Designing a minibinder against a putative zinc-binding domain protein from Rosa chinensis

A helix-borne tryptophan was the most distinctive residue of this site, which also offered arginines, a lysine and a run of largely nonpolar loop residues. The target was the putative reverse transcriptase zinc-binding domain-containing protein of Rosa chinensis, possibly just one domain of it.

Target sequence: MFCRARIQPKVKSFIWRFARGIVPTKEALARRHVQLPNQVCAFCEGELETDLHLFKNCNVVACFWLYSTLGLKARNHQSSSLSGWILDMMEVLRAQQLDIFFMAAWTIWVERNNAVWNGSDFVPVHAASWSMNLHEYQMQSSDQFSVTQSID

The starting design was a helical minibinder of 84 residues: MSKLSPEGVKEIYKQAADYLDPELAFAYVESYLNFLSDNLSVDIPEEIEEGIEEAIAALEKEDREKAEETLDRVLEKIREKAAQ

Predicted starting complex, target first:
């Protein structure tokens, strides 16, 4: 897992949990007997909010990945688990692309929380732009930092 | 409905902690605190912001007692601010 000195603590915390598969999705909480109003993905409103669905296979999120700087066709990549997909991405993406990938995942989580707690709509093209702006801001804050890193 | 109150989040954290997955419970409460911090606007008192950071740090260290005490103080101050 990469760590950059200037990445905000909340983003670092999320990235660590995301890479470890410890994201408190509705399905994950329901497995631990947490009472929830529903377990439905707030973006598509048609499928269970699992981590694999929320971050990869949701039709709305698929648009977001395609609009992202990475242009990922996330649904086309076959994986039975989110952690498997993340490992595949860590293997094929270069360090700067991987930074963009994790900032994009953070963006999905922020937008999901806004949808769940504020009822906000997720607009993929706007979210992709915002994610890139966040990435550029983080890079400005850490521009003296060498980008040559080992990604595990 | 689609809104989760600070009291509700604290209760969910305590329930989840009792089921032997404190890290997931911490992640859920941390996500809610981050959401509140982002949505309370630029006028968030420094005291509240520092308390949020302290609570997140305690959750990352898995110090349950300190995290609960800090969360109680932060949630109470947020509730007071929201009532204004």

All structures and binding changes here were computed, not measured. The binder met the target mainly through its second helix, with help from the first. Each variant was made by mutating the baseline, meaning the best design up to that point, and was compared with it.

1. When isoleucine in place of Met1 and glutamate in place of Leu24 were introduced, the predicted complex was weaker, and the baseline stood. Met1 had only grazed the target's Pro37, but Leu24, in helix 2, had rested on the target's Pro24, Ala28 and Leu29. The variant could not be placed reliably. A charge on that nonpolar patch was the likelier culprit, although the mutations were not separated.

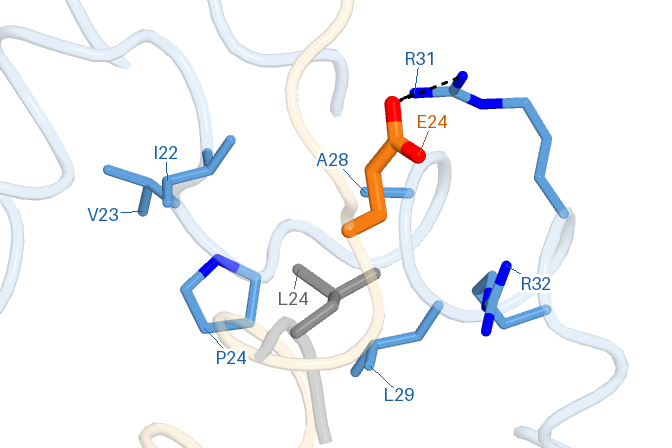
Glutamate in place of Leu24 near the target's Pro24, Ala28 and Leu29, with the old side chain gray, the new one orange and target residues blue. The close-ups each come from a single predicted structure, whose polar contacts are dashed; the text goes by what most predictions agree on, which may be fewer bonds.

2. With valine in place of Ser2 and glutamine in place of Ala27, predicted affinity fell, and both were dropped. Ser2 had brushed the target's Val116 and Trp117, while Ala27 had sat against its Arg17 and Pro24. No dependable pose emerged, perhaps because glutamine was too long and polar for the space an alanine had filled.

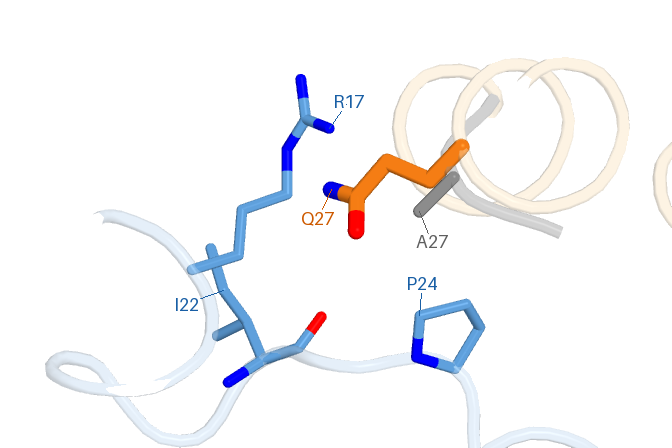
Glutamine in place of Ala27, with the target's Arg17, Ile22 and Pro24.

3. Benchmarked against the baseline, the variant with tryptophan in place of Phe26 ranked about equally for predicted binding and was not kept. Phe26 had hardly reached the target's Arg17, and the larger ring found no lasting partner. The binder's Phe35 picked up the target's Asn113, to no evident benefit.

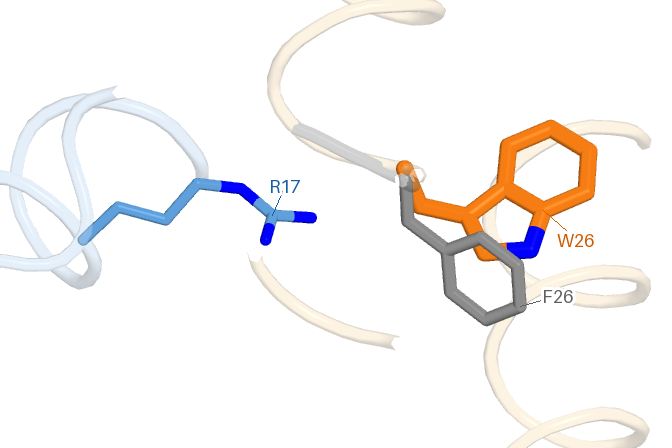
Tryptophan in place of Phe26, with the target's Arg17.

4. Given leucine in place of Tyr19, the variant's predicted affinity rose above the baseline, which it replaced. In helix 1, the tyrosine had leaned on the target's His33, whereas leucine lay against its Arg32 and Val34. The binder's Phe26 gained packing on the target's Arg17, while Glu23 and Ala27 lost their contacts with that arginine and Ile12 left the target's Val34. A smaller side chain may have let the binder settle differently against this loop.

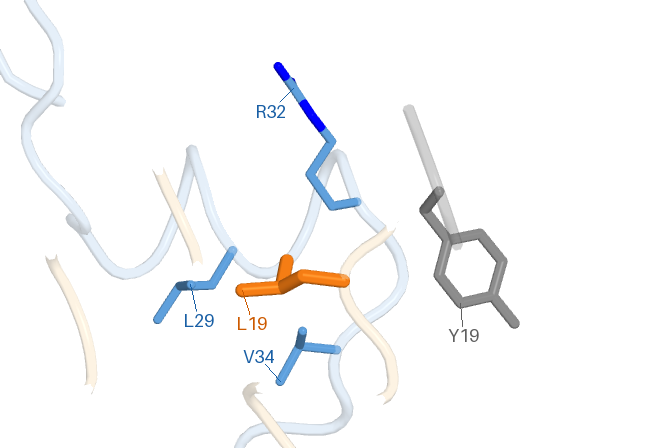
Leucine in place of Tyr19, the old binder overlaid on the new pose, with the target's Leu29, Arg32 and Val34.

5. Proline in place of Leu24, with methionine in place of Phe26, diminished predicted affinity, so neither was kept. Leu24 had covered the target's Pro24, Ala28, Leu29 and Arg32, and Phe26 had lain on its Arg17. The new arrangement was uncertain. Proline lacks leucine's reach and constrains the backbone, a plausible cause, but methionine may have contributed.

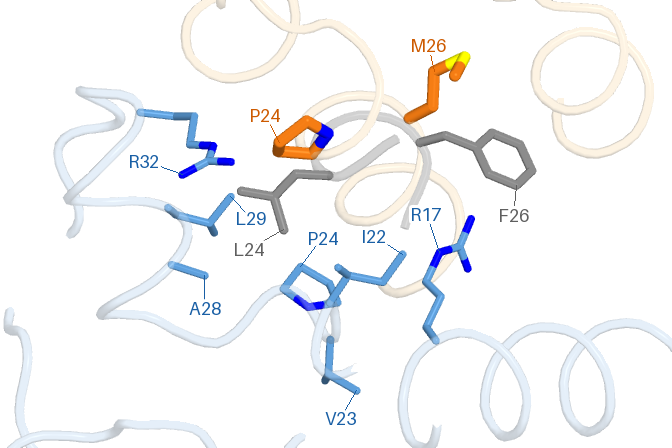
Proline in place of Leu24 and methionine in place of Phe26, with the target's Arg17, Pro24, Ala28, Leu29 and Arg32.

6. When lysine in place of Leu24 and glutamate in place of Ala27 were introduced, the modelled complex was far weaker, and the pair was discarded. Both original residues had touched the target's Pro24, and the variant had no trustworthy binding position. Charged groups are costly to strip of water, which probably made them poor neighbours for a proline ring.

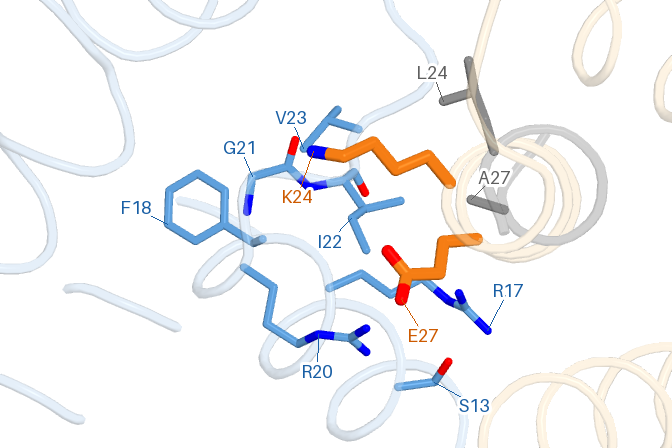
Lysine in place of Leu24 and glutamate in place of Ala27, overlaid on the earlier pose, with the target's Arg17, Arg20, Ile22 and Val23.

7. With asparagine in place of Leu19 and phenylalanine in place of Tyr32, predicted affinity rose, giving a new baseline. Asn19 only skimmed the target's Arg32, His33 and Val34, while Phe32 lay on the target's Trp117 as tyrosine had, so the hydroxyl seemed dispensable. The binder's Leu20 gained the target's Leu29 and Arg32, and Gln15 gained its Gln35. Meanwhile the binder's Asp21 lost its salt bridge to the target's Arg32, and Leu24 left the target's Ala28. Neither mutation could be credited alone.

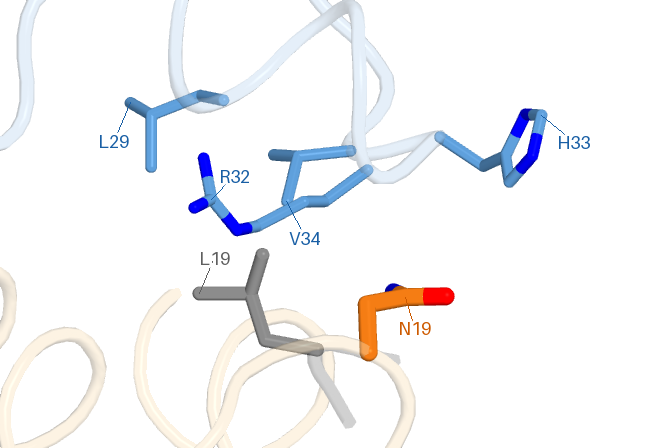
Asparagine in place of Leu19, with the target's Leu29, Arg32, His33 and Val34.

8. Against the baseline, the variant with tyrosine in place of Gln15 and valine in place of Tyr28 ranked far lower for predicted binding and was set aside. Gln15 had touched the target's Val34 and Gln35, hydrogen bonding to the latter's backbone, and Tyr28 had covered the target's Pro24 and Leu29. The variant's position was unresolved. Either losing that bond or trading a broad ring for short valine could have been responsible.

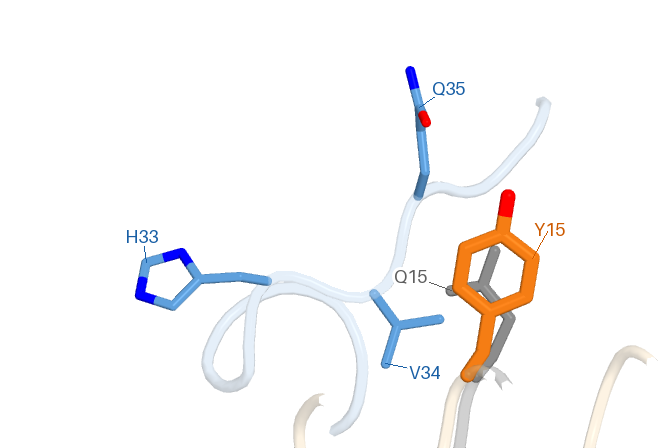
Tyrosine in place of Gln15, with the target's His33, Val34 and Gln35.

9. Given proline in place of Glu30 and alanine in place of Phe35, predicted affinity sank far below the baseline, which stayed. Glu30 had formed a hydrogen bond with the target's Ser13 and a salt bridge with its Arg17, and Phe35 had rested on its Trp117 and Asn118. No convincing complex was found. The pair removed a charge and a ring while putting proline mid-helix, and any of these might have hurt.

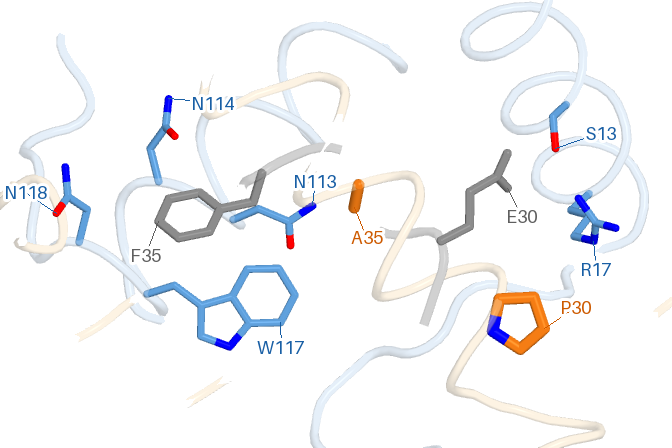
Proline in place of Glu30 and alanine in place of Phe35, overlaid on the earlier pose, with the target's Ser13, Arg17, Trp117 and Asn118.

10. Tyrosine in place of Asn19, with methionine in place of Tyr28, greatly diminished predicted affinity, and both were dropped. Asn19 had made only glancing contacts, whereas Tyr28 had lain across the target's Pro24 and Leu29. Again the binder could not be placed with confidence. Both variants lacking Tyr28 had fared badly, suggesting that its ring mattered, but variant 4 had already disfavoured tyrosine at position 19.

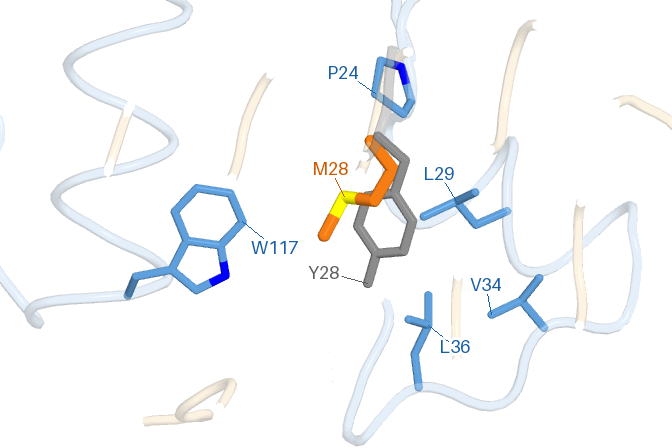
Methionine in place of Tyr28, with the target's Pro24, Leu29, Val34, Leu36 and Trp117.

11. When tryptophan in place of Leu24 and leucine in place of Ala25 were introduced, the predicted complex was tighter, and this became the baseline. Leu24 had by then reached only the target's Pro24 and Arg32, but tryptophan also spread over its Ile22, Val23 and Ala28. A broad indole suits such a nonpolar surface and can lie along an arginine side chain. Position 25 had no stable target contact before or after, while the binder's Asn19 gained packing on the target's His33.

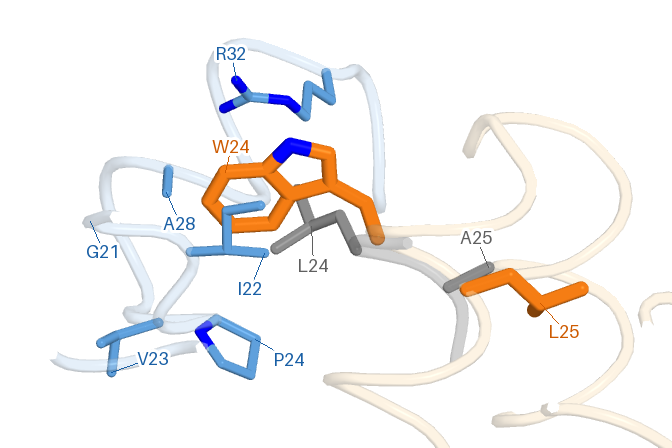
Tryptophan in place of Leu24 and leucine in place of Ala25, with the target's Ile22, Val23, Pro24, Ala28 and Arg32.

12. With leucine in place of Trp24, predicted affinity fell, so tryptophan stayed. Contact shrank back to the target's Pro24 and Arg32, and the binder's Asn19 left the target's His33. A restored salt bridge from the binder's Asp21 to the target's Arg32 did not compensate. Because Leu25 remained, this variant isolated the contribution of tryptophan.

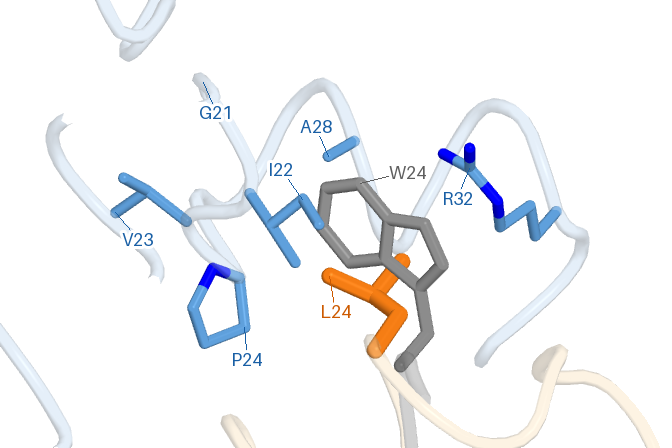
Leucine in place of Trp24, with the target's Ile22, Val23, Pro24, Ala28 and Arg32.

13. Compared with the baseline, the variant with asparagine in place of Ser2 and aspartate in place of Pro22 ranked higher for predicted binding and was carried forward. Ser2 had grazed the target's Trp117, but neither new residue held a target contact. The binder's Asn19 gained packing on the target's Val34. Aspartate can stabilise the start of a helix, where position 22 sat, but the contacts hardly explained the gain.

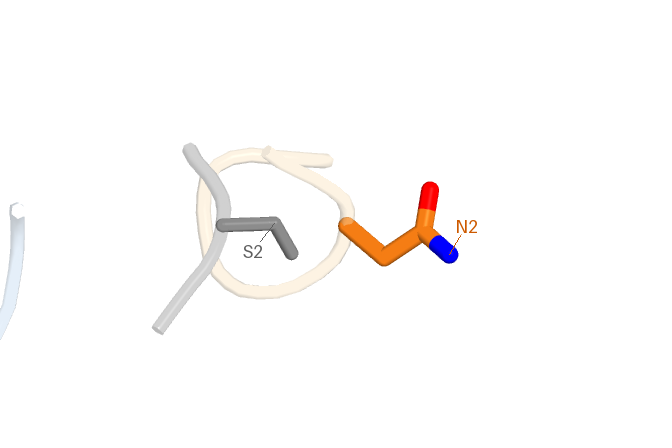
Asparagine in place of Ser2, the old binder overlaid on the new pose, with no target residue near enough to draw.

14. Given glutamine in place of Thr70, predicted affinity stayed roughly level with the baseline, which was retained. Neither side chain at this helix 4 position engaged the target, consistent with a harmless polar exchange outside the interface.

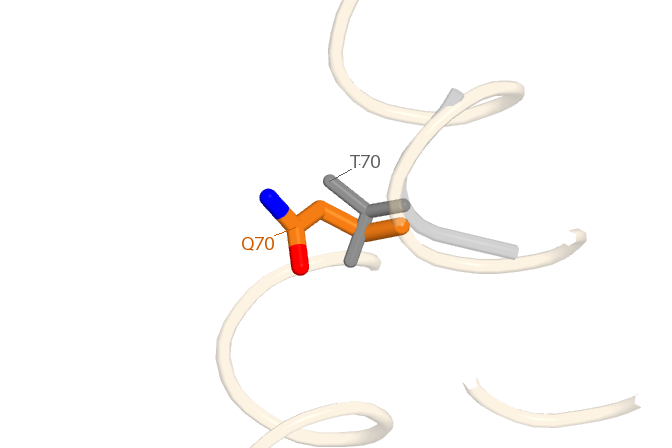
Glutamine in place of Thr70, with no target residue near enough to draw.

15. Glutamate in place of Ser41, with tyrosine in place of Lys81, sharply diminished predicted affinity, and the pair was rejected. Neither position, in a loop and helix 4 respectively, held a target contact before or after. The only change was new packing of the binder's Ile12 on the target's Trp117, so the contacts did not account for the loss.

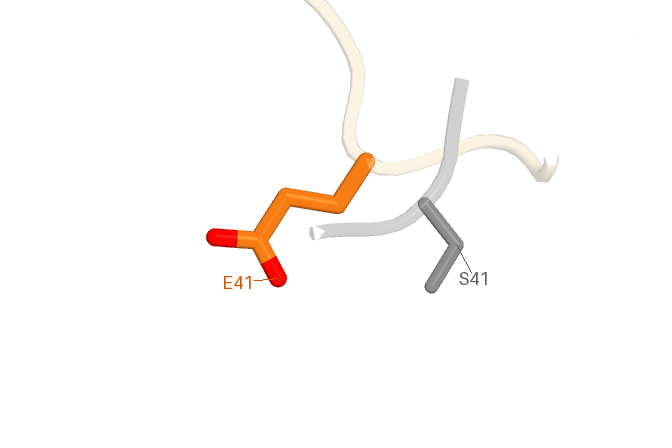
Glutamate in place of Ser41, the old binder overlaid on the new pose, with no target residue near enough to draw.

16. When isoleucine in place of Glu30 and leucine in place of Phe32 were introduced, the modelled complex was weaker, and neither was kept. Isoleucine merely brushed the target's Arg17, forfeiting both the salt bridge and the hydrogen bond to its Ser13, while Leu32 still met the target's Trp117. The binder's Leu4 reached that tryptophan and Ala16 reached the target's Val34, but Gln15 and Asn19 left that valine and Phe26 left the target's Arg17. Losing the glutamate was the likelier cause, though it was not tested alone.

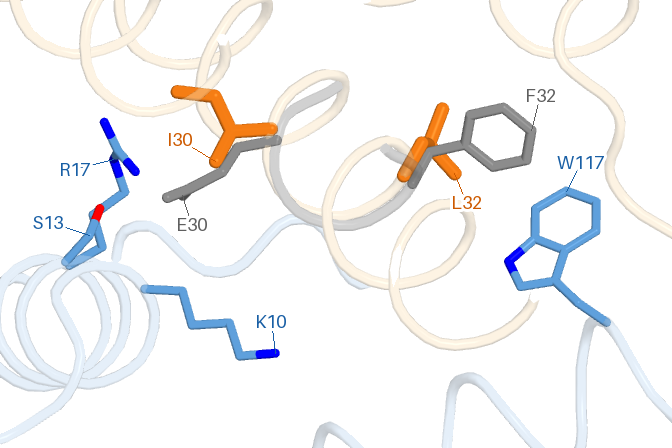
Isoleucine in place of Glu30 and leucine in place of Phe32, with the target's Lys10, Ser13, Arg17 and Trp117.

17. With leucine in place of Trp24, now on the baseline from variant 13, predicted affinity fell steeply, and tryptophan remained. Leucine again left the target's Ile22, Val23 and Ala28 uncovered. The binder's Gln15 and Asn19 lost the target's Val34, and Gln15's regained packing and backbone hydrogen bond with the target's Gln35 did not make up for it.

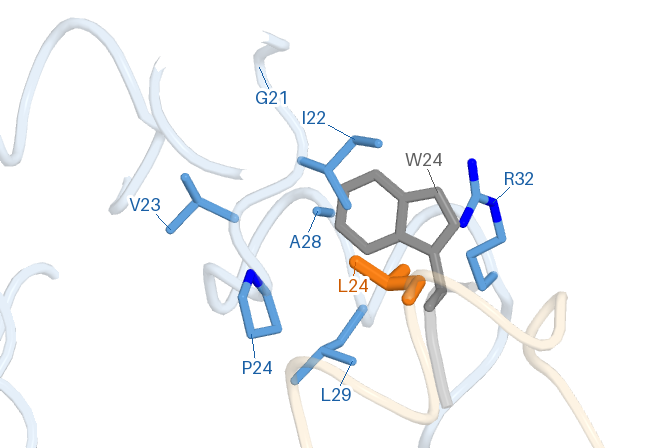
Leucine in place of Trp24, with the target's Ile22, Val23, Pro24, Ala28, Leu29 and Arg32.

The best design was variant 13, which carried Asn2, Asn19, Asp22, Trp24, Leu25 and Phe32. Its predicted binding ranked far above that of the starting design, and its interface was modelled with confidence.

Final sequence: MNKLSPEGVKEIYKQAADNLDDEWLFAYVESFLNFLSDNLSVDIPEEIEEGIEEAIAALEKEDREKAEETLDRVLEKIREKAAQ

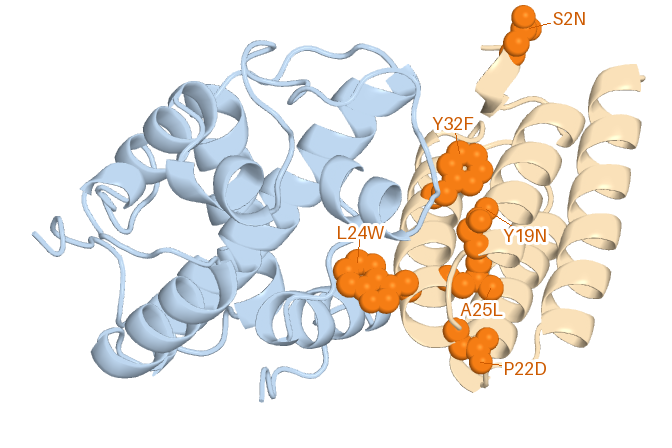
The whole final complex, with the target pale blue, the binder pale orange and side chains differing from the start as orange spheres.

The predictions most clearly favoured a large aromatic at binder position 24, where tryptophan covered the target's Ile22 through Pro24, Ala28 and Arg32. On evidence from paired mutations, they also favoured small Ala27 and aromatic Tyr28 against the target's Pro24, rings at positions 32 and 35 on the target's Trp117, and Glu30 facing its Ser13 and Arg17. In helix 1, they preferred something smaller than tyrosine at position 19, with Gln15 and neighbouring Leu20 also meeting the target's Val34.

Several other contacts persisted but were never tested by mutation: the binder's Glu23 and Asp38 formed salt bridges with the target's Arg20 and Lys10, and its Ser31 and Asn39 hydrogen bonded to the target's Trp109 and Asn118. The predictions argued against charge at position 24, long polar side chains at 27, proline at 24 or 30, and loss of the ring at 28 or 35. They also cautioned against assuming that positions away from the target were free to change.